# Side-chain edits in a nanobody against a Clostridia nucleotidyltransferase

The target is a nucleotidyltransferase family protein from Clostridia bacterium.

Target sequence: MQFSSSDNQKLIDIAQKHGVIKIFLFGSFARGEAHQSSDLDVLVEFETGRSLFDLVRLERQLKEELGLNVDVVTPNSLHPLIRERVMAEKVLVL

Starting nanobody, numbered sequentially like the target: QVQLVESGGGLVQAEGSLRLSCLVSGDTQIVILIGWYRQAPGKQREFVARILYDGTTNYADSVRGRFTISKDNSKKTLYLQMGSLQPEDTAVYYCRLRRLETYWGQGTQVTVSS

All structures and effects on binding described here come from computation, and none from experiment.

## Ile30 to Leu and Leu100 to Phe

In the starting nanobody, Ile30 of CDR1 rests against the target's Leu81 and Ile82, and Leu100 of CDR3 against its Arg85. The candidate is predicted to bind more tightly and becomes the baseline. Both positions keep their partners, and Leu30 also reaches His79. Either edit could improve packing on this largely nonpolar patch.

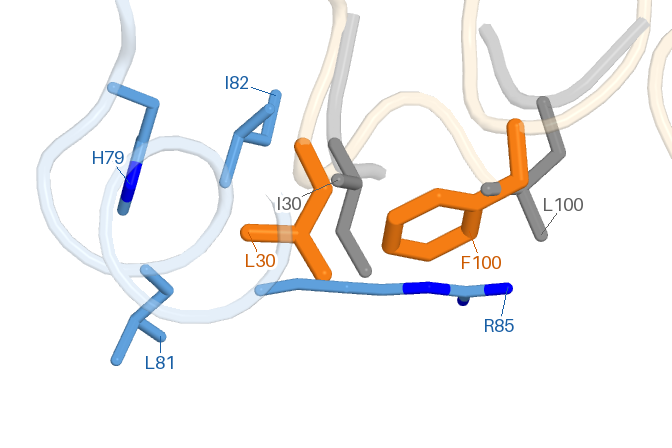
Ile30 to Leu and Leu100 to Phe beside His79, Leu81, Ile82 and Arg85, with old side chains gray, new ones orange and target residues blue. Here and below, any dashes link polar atoms that lie close in one sampled model; the text follows the consensus of the predictions, so the two can differ.

## Arg99 to Thr

Arg99, in CDR3, has no stable target contact. Threonine ranks better and is carried forward. It makes no stable contact either, but Phe100 gains the target's Ile82 and Val86, and the binder's Leu33 meets Asp71. The benefit appears indirect, perhaps through a better seated loop.

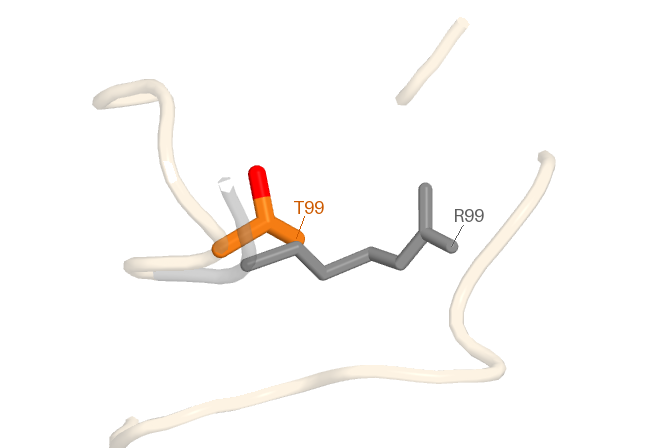
Arg99 to Thr, with no target residue close enough to draw.

## Thr102 to Ser

Thr102 of CDR3 hydrogen-bonds to the target's Asp39. Predicted binding is weaker with serine, so threonine stays. Ser102 only grazes Asp39, while Leu33 loses Asp71 and Phe100 loses Val86. Threonine's methyl group may help orient the hydroxyl in this design.

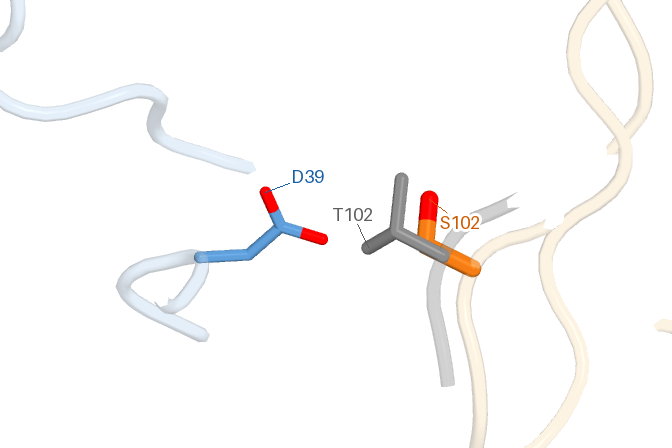
Thr102 to Ser beside the target's Asp39.

## Tyr59 to His

Tyr59 of CDR2 just brushes the target's Val56. The edit is predicted to be harmless, but brings no gain and is not kept. Histidine makes the same marginal contact, suggesting that little depends on it.

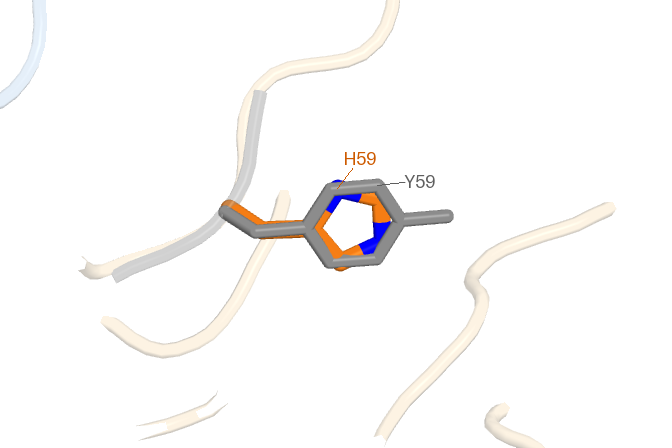
Tyr59 to His, with no target residue near enough to show.

## Phe100 to Ile

The baseline's Phe100 lies against the target's Phe26, Ile82, Arg85 and Val86. This candidate is predicted to bind much more weakly and is dropped. Ile100 retains only Arg85, and Leu33 loses Asp71. A short, branched side chain probably cannot span the surface that the ring covers.

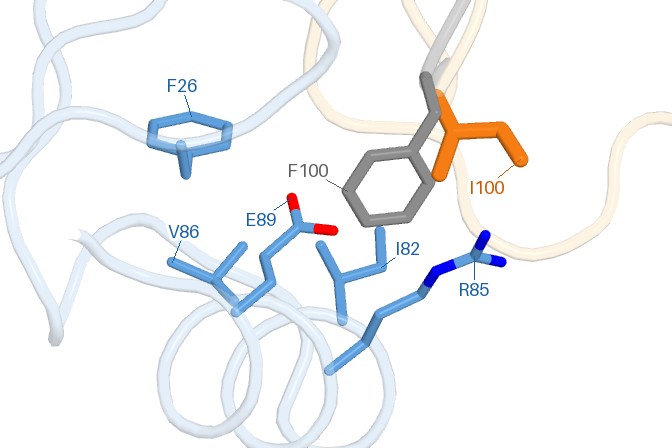
Phe100 to Ile among the target's Phe26, Ile82, Arg85, Val86 and Glu89.

## Leu33 to Phe, Thr56 to Ile, Asn58 to Leu and Arg98 to Lys

Leu33 of CDR1 touches the target's Asp71. In CDR2, Thr56 has no stable partner and Asn58 meets Val56, while Arg98 of CDR3 forms salt bridges with Asp39, Asp41 and Asp71. Predicted binding is far stronger, and this candidate becomes the baseline.

Phe33 and Lys98 preserve the old contacts. Leu58 covers the target's Leu52 as well as Val56, and Ile56 brushes that same leucine. The gain comes although the binder's Arg50 loses a hydrogen bond to the Val72 backbone, and its Leu52 and Asp54 loosen from Ser77. Added nonpolar packing on the target helix is a plausible cause, but no edit can be credited alone.

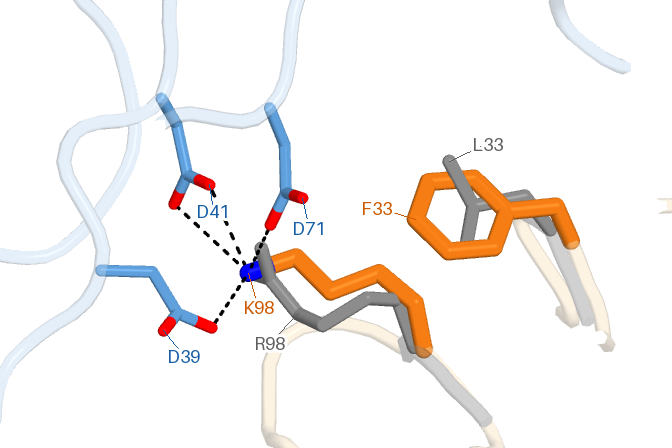
Arg98 to Lys and Leu33 to Phe beside the target's Asp39, Asp41 and Asp71.

## Asp54 to Gly and Thr102 to Ser

Asp54 of CDR2 now lacks a stable contact, and Thr102 still hydrogen-bonds to the target's Asp39. The candidate ranks about the same and is not adopted. Gly54 has no partner, Ser102 scarcely reaches Asp39, and Leu30 loses Leu81. The hydrogen bond seems dispensable here, unless glycine offsets its loss.

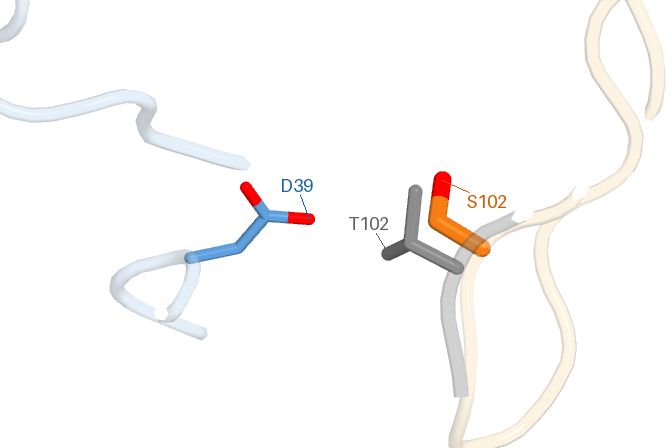
Thr102 to Ser next to the target's Asp39.

## Gln29 to Ile, Leu30 to Ser, Leu52 to Asp and Lys98 to Arg

In CDR1, Gln29 has no stable partner and Leu30 contacts the target's Leu81 and Ile82. The binder's Leu52, in CDR2, grazes Ser77, and Lys98 pairs with Asp39, Asp41 and Asp71. Together the edits are predicted to be harmful, and the baseline stands.

Ile29 brushes His79, Asp52 meets Ser77 and Arg98 keeps the salt bridges. The binder's Arg50 and Asp54 recover their earlier contacts, and Ile56 packs more closely. Ser30, however, loses Leu81. That lost nonpolar packing, or the cost of burying the charge of Asp52, may outweigh the gains.

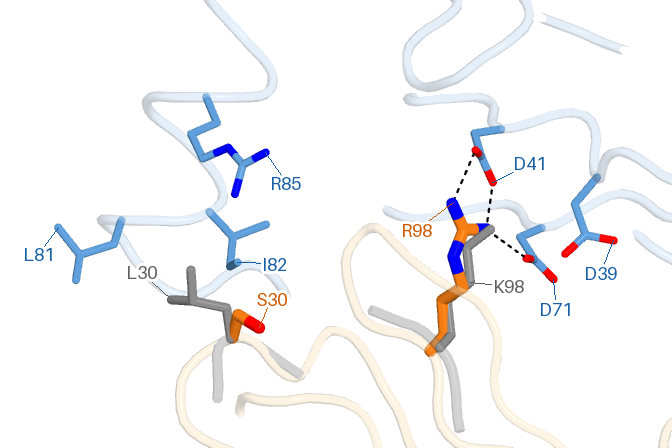
Lys98 to Arg and Leu30 to Ser with the target's Asp39, Asp41, Asp71, Leu81, Ile82 and Arg85.

## Val31 to Pro, Tyr53 to Asp, Tyr59 to Gln and Lys98 to His

Val31 of CDR1 and Tyr59 lightly touch the target's Ile82 and Val56, respectively. Tyr53 of CDR2 lies along Ser77, Leu78 and His79, and Lys98 bridges the aspartate cluster. The candidate ranks far worse and is discarded. No reliable bound arrangement emerges, so its contacts cannot be described. Removing both an aromatic ring and a positive charge could be responsible, as could proline distorting CDR1.

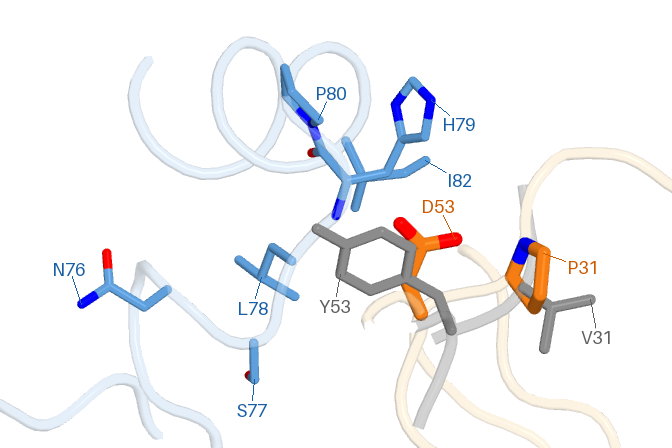
Tyr53 to Asp and Val31 to Pro near the target's Ser77, Leu78, His79, Pro80 and Ile82.

## Thr57 to Leu

Thr57 of CDR2 makes no lasting target contact. Predicted binding is essentially unchanged, and threonine stays. Leu57 finds no partner either. Ile56 settles against the target's Leu52 while Phe100 loses Val86, shifts that may cancel.

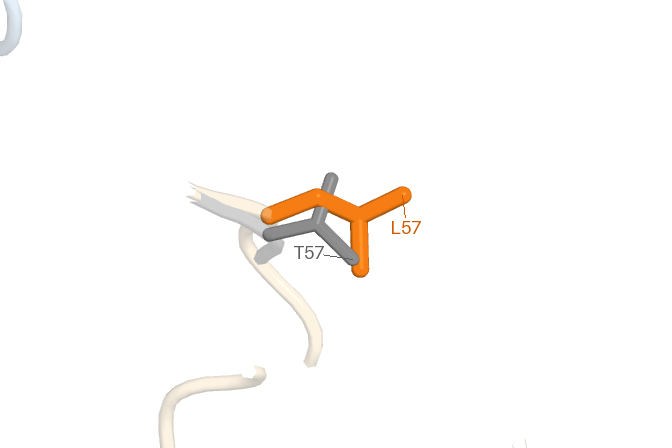
Thr57 to Leu, with no target residue within drawing range.

## Gln29 to Ser and Thr57 to Leu

Neither Gln29 nor Thr57 engages the target steadily. The pair of edits is predicted to be harmless, leaving the baseline in place. The replacements also lack stable contacts, which probably explains the tolerance.

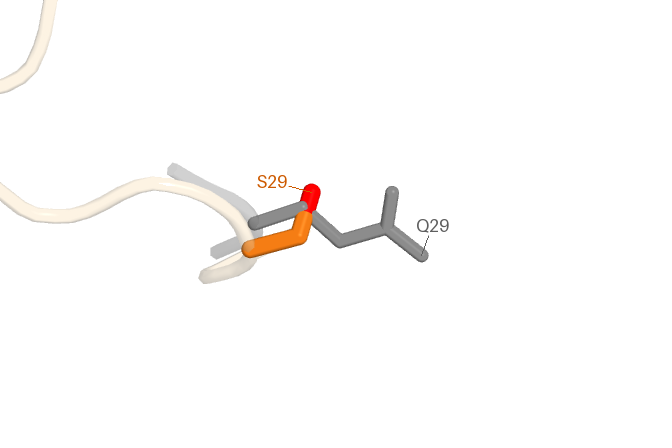
Gln29 to Ser, with no target residue close enough to appear.

## Tyr53 to Leu and Thr102 to Leu

Tyr53 covers the target's Ser77, Leu78 and His79, and Thr102 hydrogen-bonds to Asp39. Predicted binding is much weaker, and neither edit is kept. Leu53 holds only His79, while Leu102, lacking a hydroxyl, merely skims Ser37 and Asp39. Both losses may contribute.

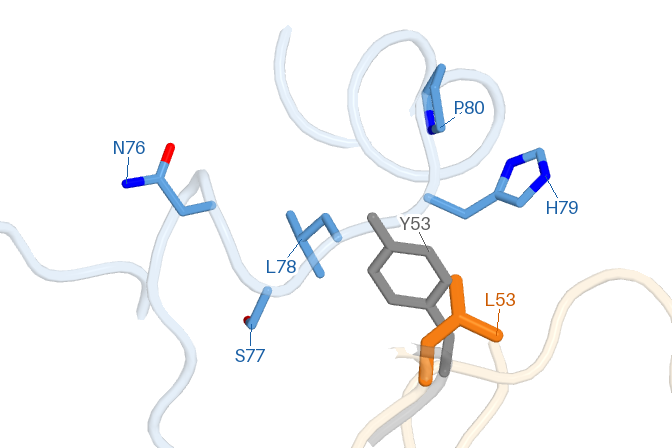
Tyr53 to Leu beside the target loop region from Asn76 to Pro80.

## Thr57 to Leu and Thr102 to Ser

Thr57 has no stable partner, whereas Thr102 bonds to the target's Asp39. This candidate ranks level with the baseline, which is retained. Leu57 stays unengaged, and this time Ser102 keeps the hydrogen bond. Serine's cost thus appears to depend on the surrounding sequence.

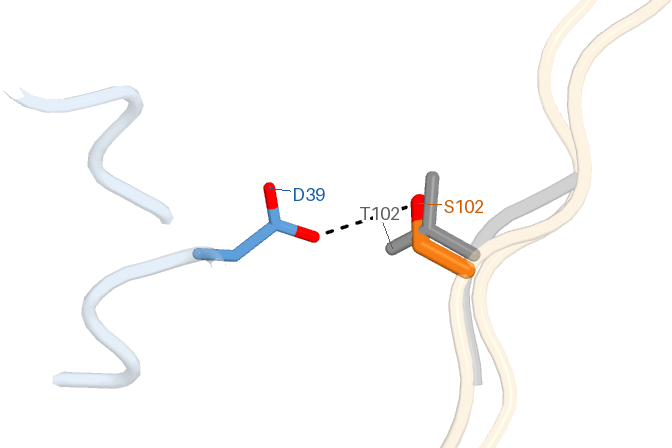
Thr102 to Ser with the target's Asp39.

## Tyr53 to Phe and Lys98 to Tyr

Tyr53 rests on the target's Ser77, Leu78 and His79, and Lys98 pairs with Asp39, Asp41 and Asp71. The candidate is predicted to bind far more weakly and is set aside. Phe53 keeps the loop contacts and adds Pro80. Tyr98 hydrogen-bonds to Asp41 and touches Asp71, but cannot form salt bridges. The lost charge is the likelier cause, though neither edit is tested alone.

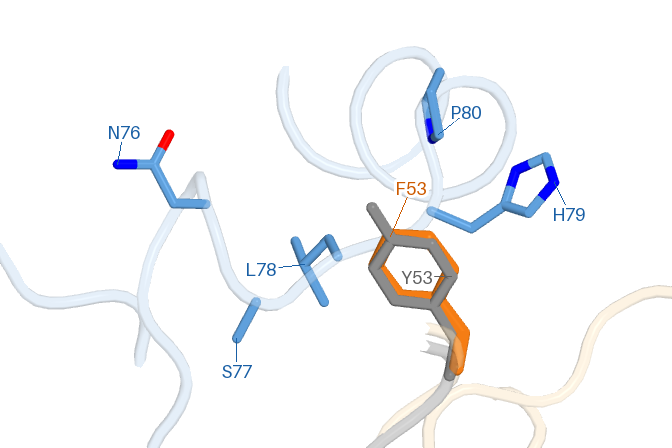
Tyr53 to Phe alongside the target's Asn76, Ser77, Leu78, His79 and Pro80.

## Thr102 to Ile

Thr102 offers its hydroxyl to the target's Asp39. Isoleucine, similarly branched but nonpolar, ranks worse and is not kept. It presses against Asp39 without a hydrogen bond, and Lys98 loses its salt bridge to that residue. A hydrocarbon side chain probably suits this carboxylate poorly.

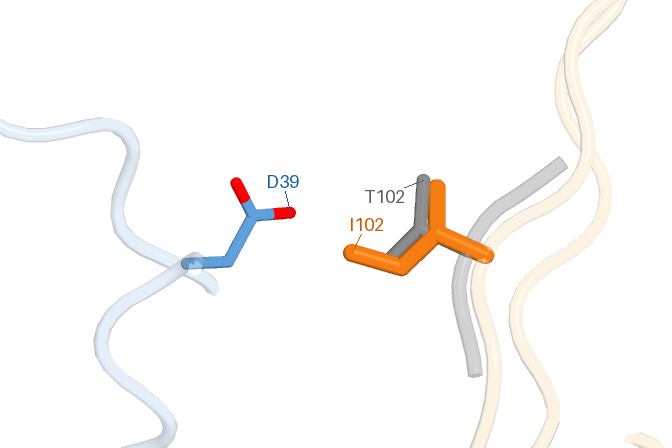
Thr102 to Ile at the target's Asp39.

## Phe33 to Pro, Leu58 to Ala, Tyr59 to Trp and Arg96 to Lys

Phe33 contacts the target's Asp71, Leu58 covers its Leu52 and Val56, and Tyr59 grazes Val56. Arg96 of CDR3 bridges Asp39 and Asp71. These edits are predicted to be very harmful and are rejected.

Pro33 only brushes Ser77, and Lys96 keeps Asp71 alone. Ala58 and Trp59 shift toward the target's Phe53, with Ala58 still touching its Leu52. The binder's own Leu52 gains contacts, but Leu30 loses Ile82, Arg64 loses Phe53 and Phe100 loses Val86. Such scattered changes suggest a displaced nanobody, without identifying the responsible edit.

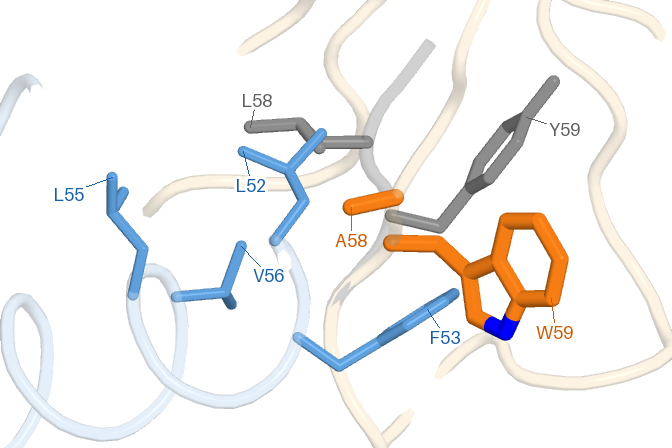
Leu58 to Ala and Tyr59 to Trp against the target's Leu52, Phe53, Leu55 and Val56.

## The resulting design and the target's preferences

The best design carries Leu30, Phe33, Ile56, Leu58, Lys98, Thr99 and Phe100. It ranks far better than the start, with a confidently modelled interface.

Its sequence is: QVQLVESGGGLVQAEGSLRLSCLVSGDTQLVIFIGWYRQAPGKQREFVARILYDGITLYADSVRGRFTISKDNSKKTLYLQMGSLQPEDTAVYYCRLKTFETYWGQGTQVTVSS

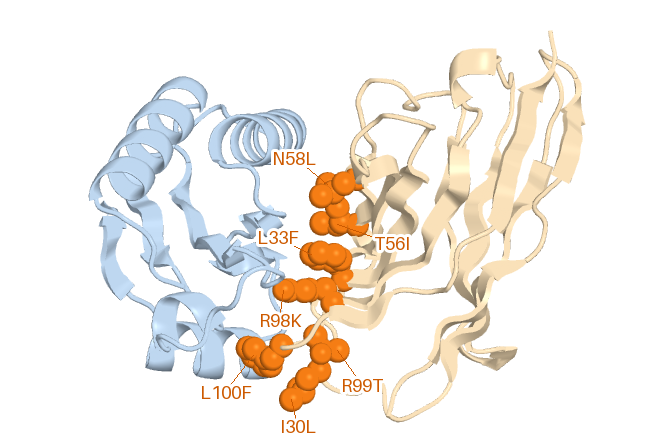
The final complex, with the target pale blue, the binder pale orange and side chains that differ from the start as orange spheres.

The predictions favor positive charge facing the target's Asp39, Asp41 and Asp71, supplied by Arg96 and by lysine or arginine at binder position 98. Beside them, position 102 suits a small hydroxyl-bearing residue, most consistently threonine. The binder's Arg50 and Asp61 add salt bridges to Glu59 and Arg57, though neither is varied.

Elsewhere the predictions favor aromatic and nonpolar packing. The clearest case is Phe100 against the target's Ile82, Arg85 and Val86, helped by replacing the neighboring Arg99 with threonine. Combined edits also point to Leu30 on Leu81 and Ile82, a ring at binder position 53 along Ser77 to His79, and Leu58 on the target's Leu52 and Val56.

The predictions disfavor isoleucine at binder position 100 and large nonpolar residues at 102. With less certainty, they also disfavor losing the charge at 98 or the ring at 53, and introducing proline into CDR1.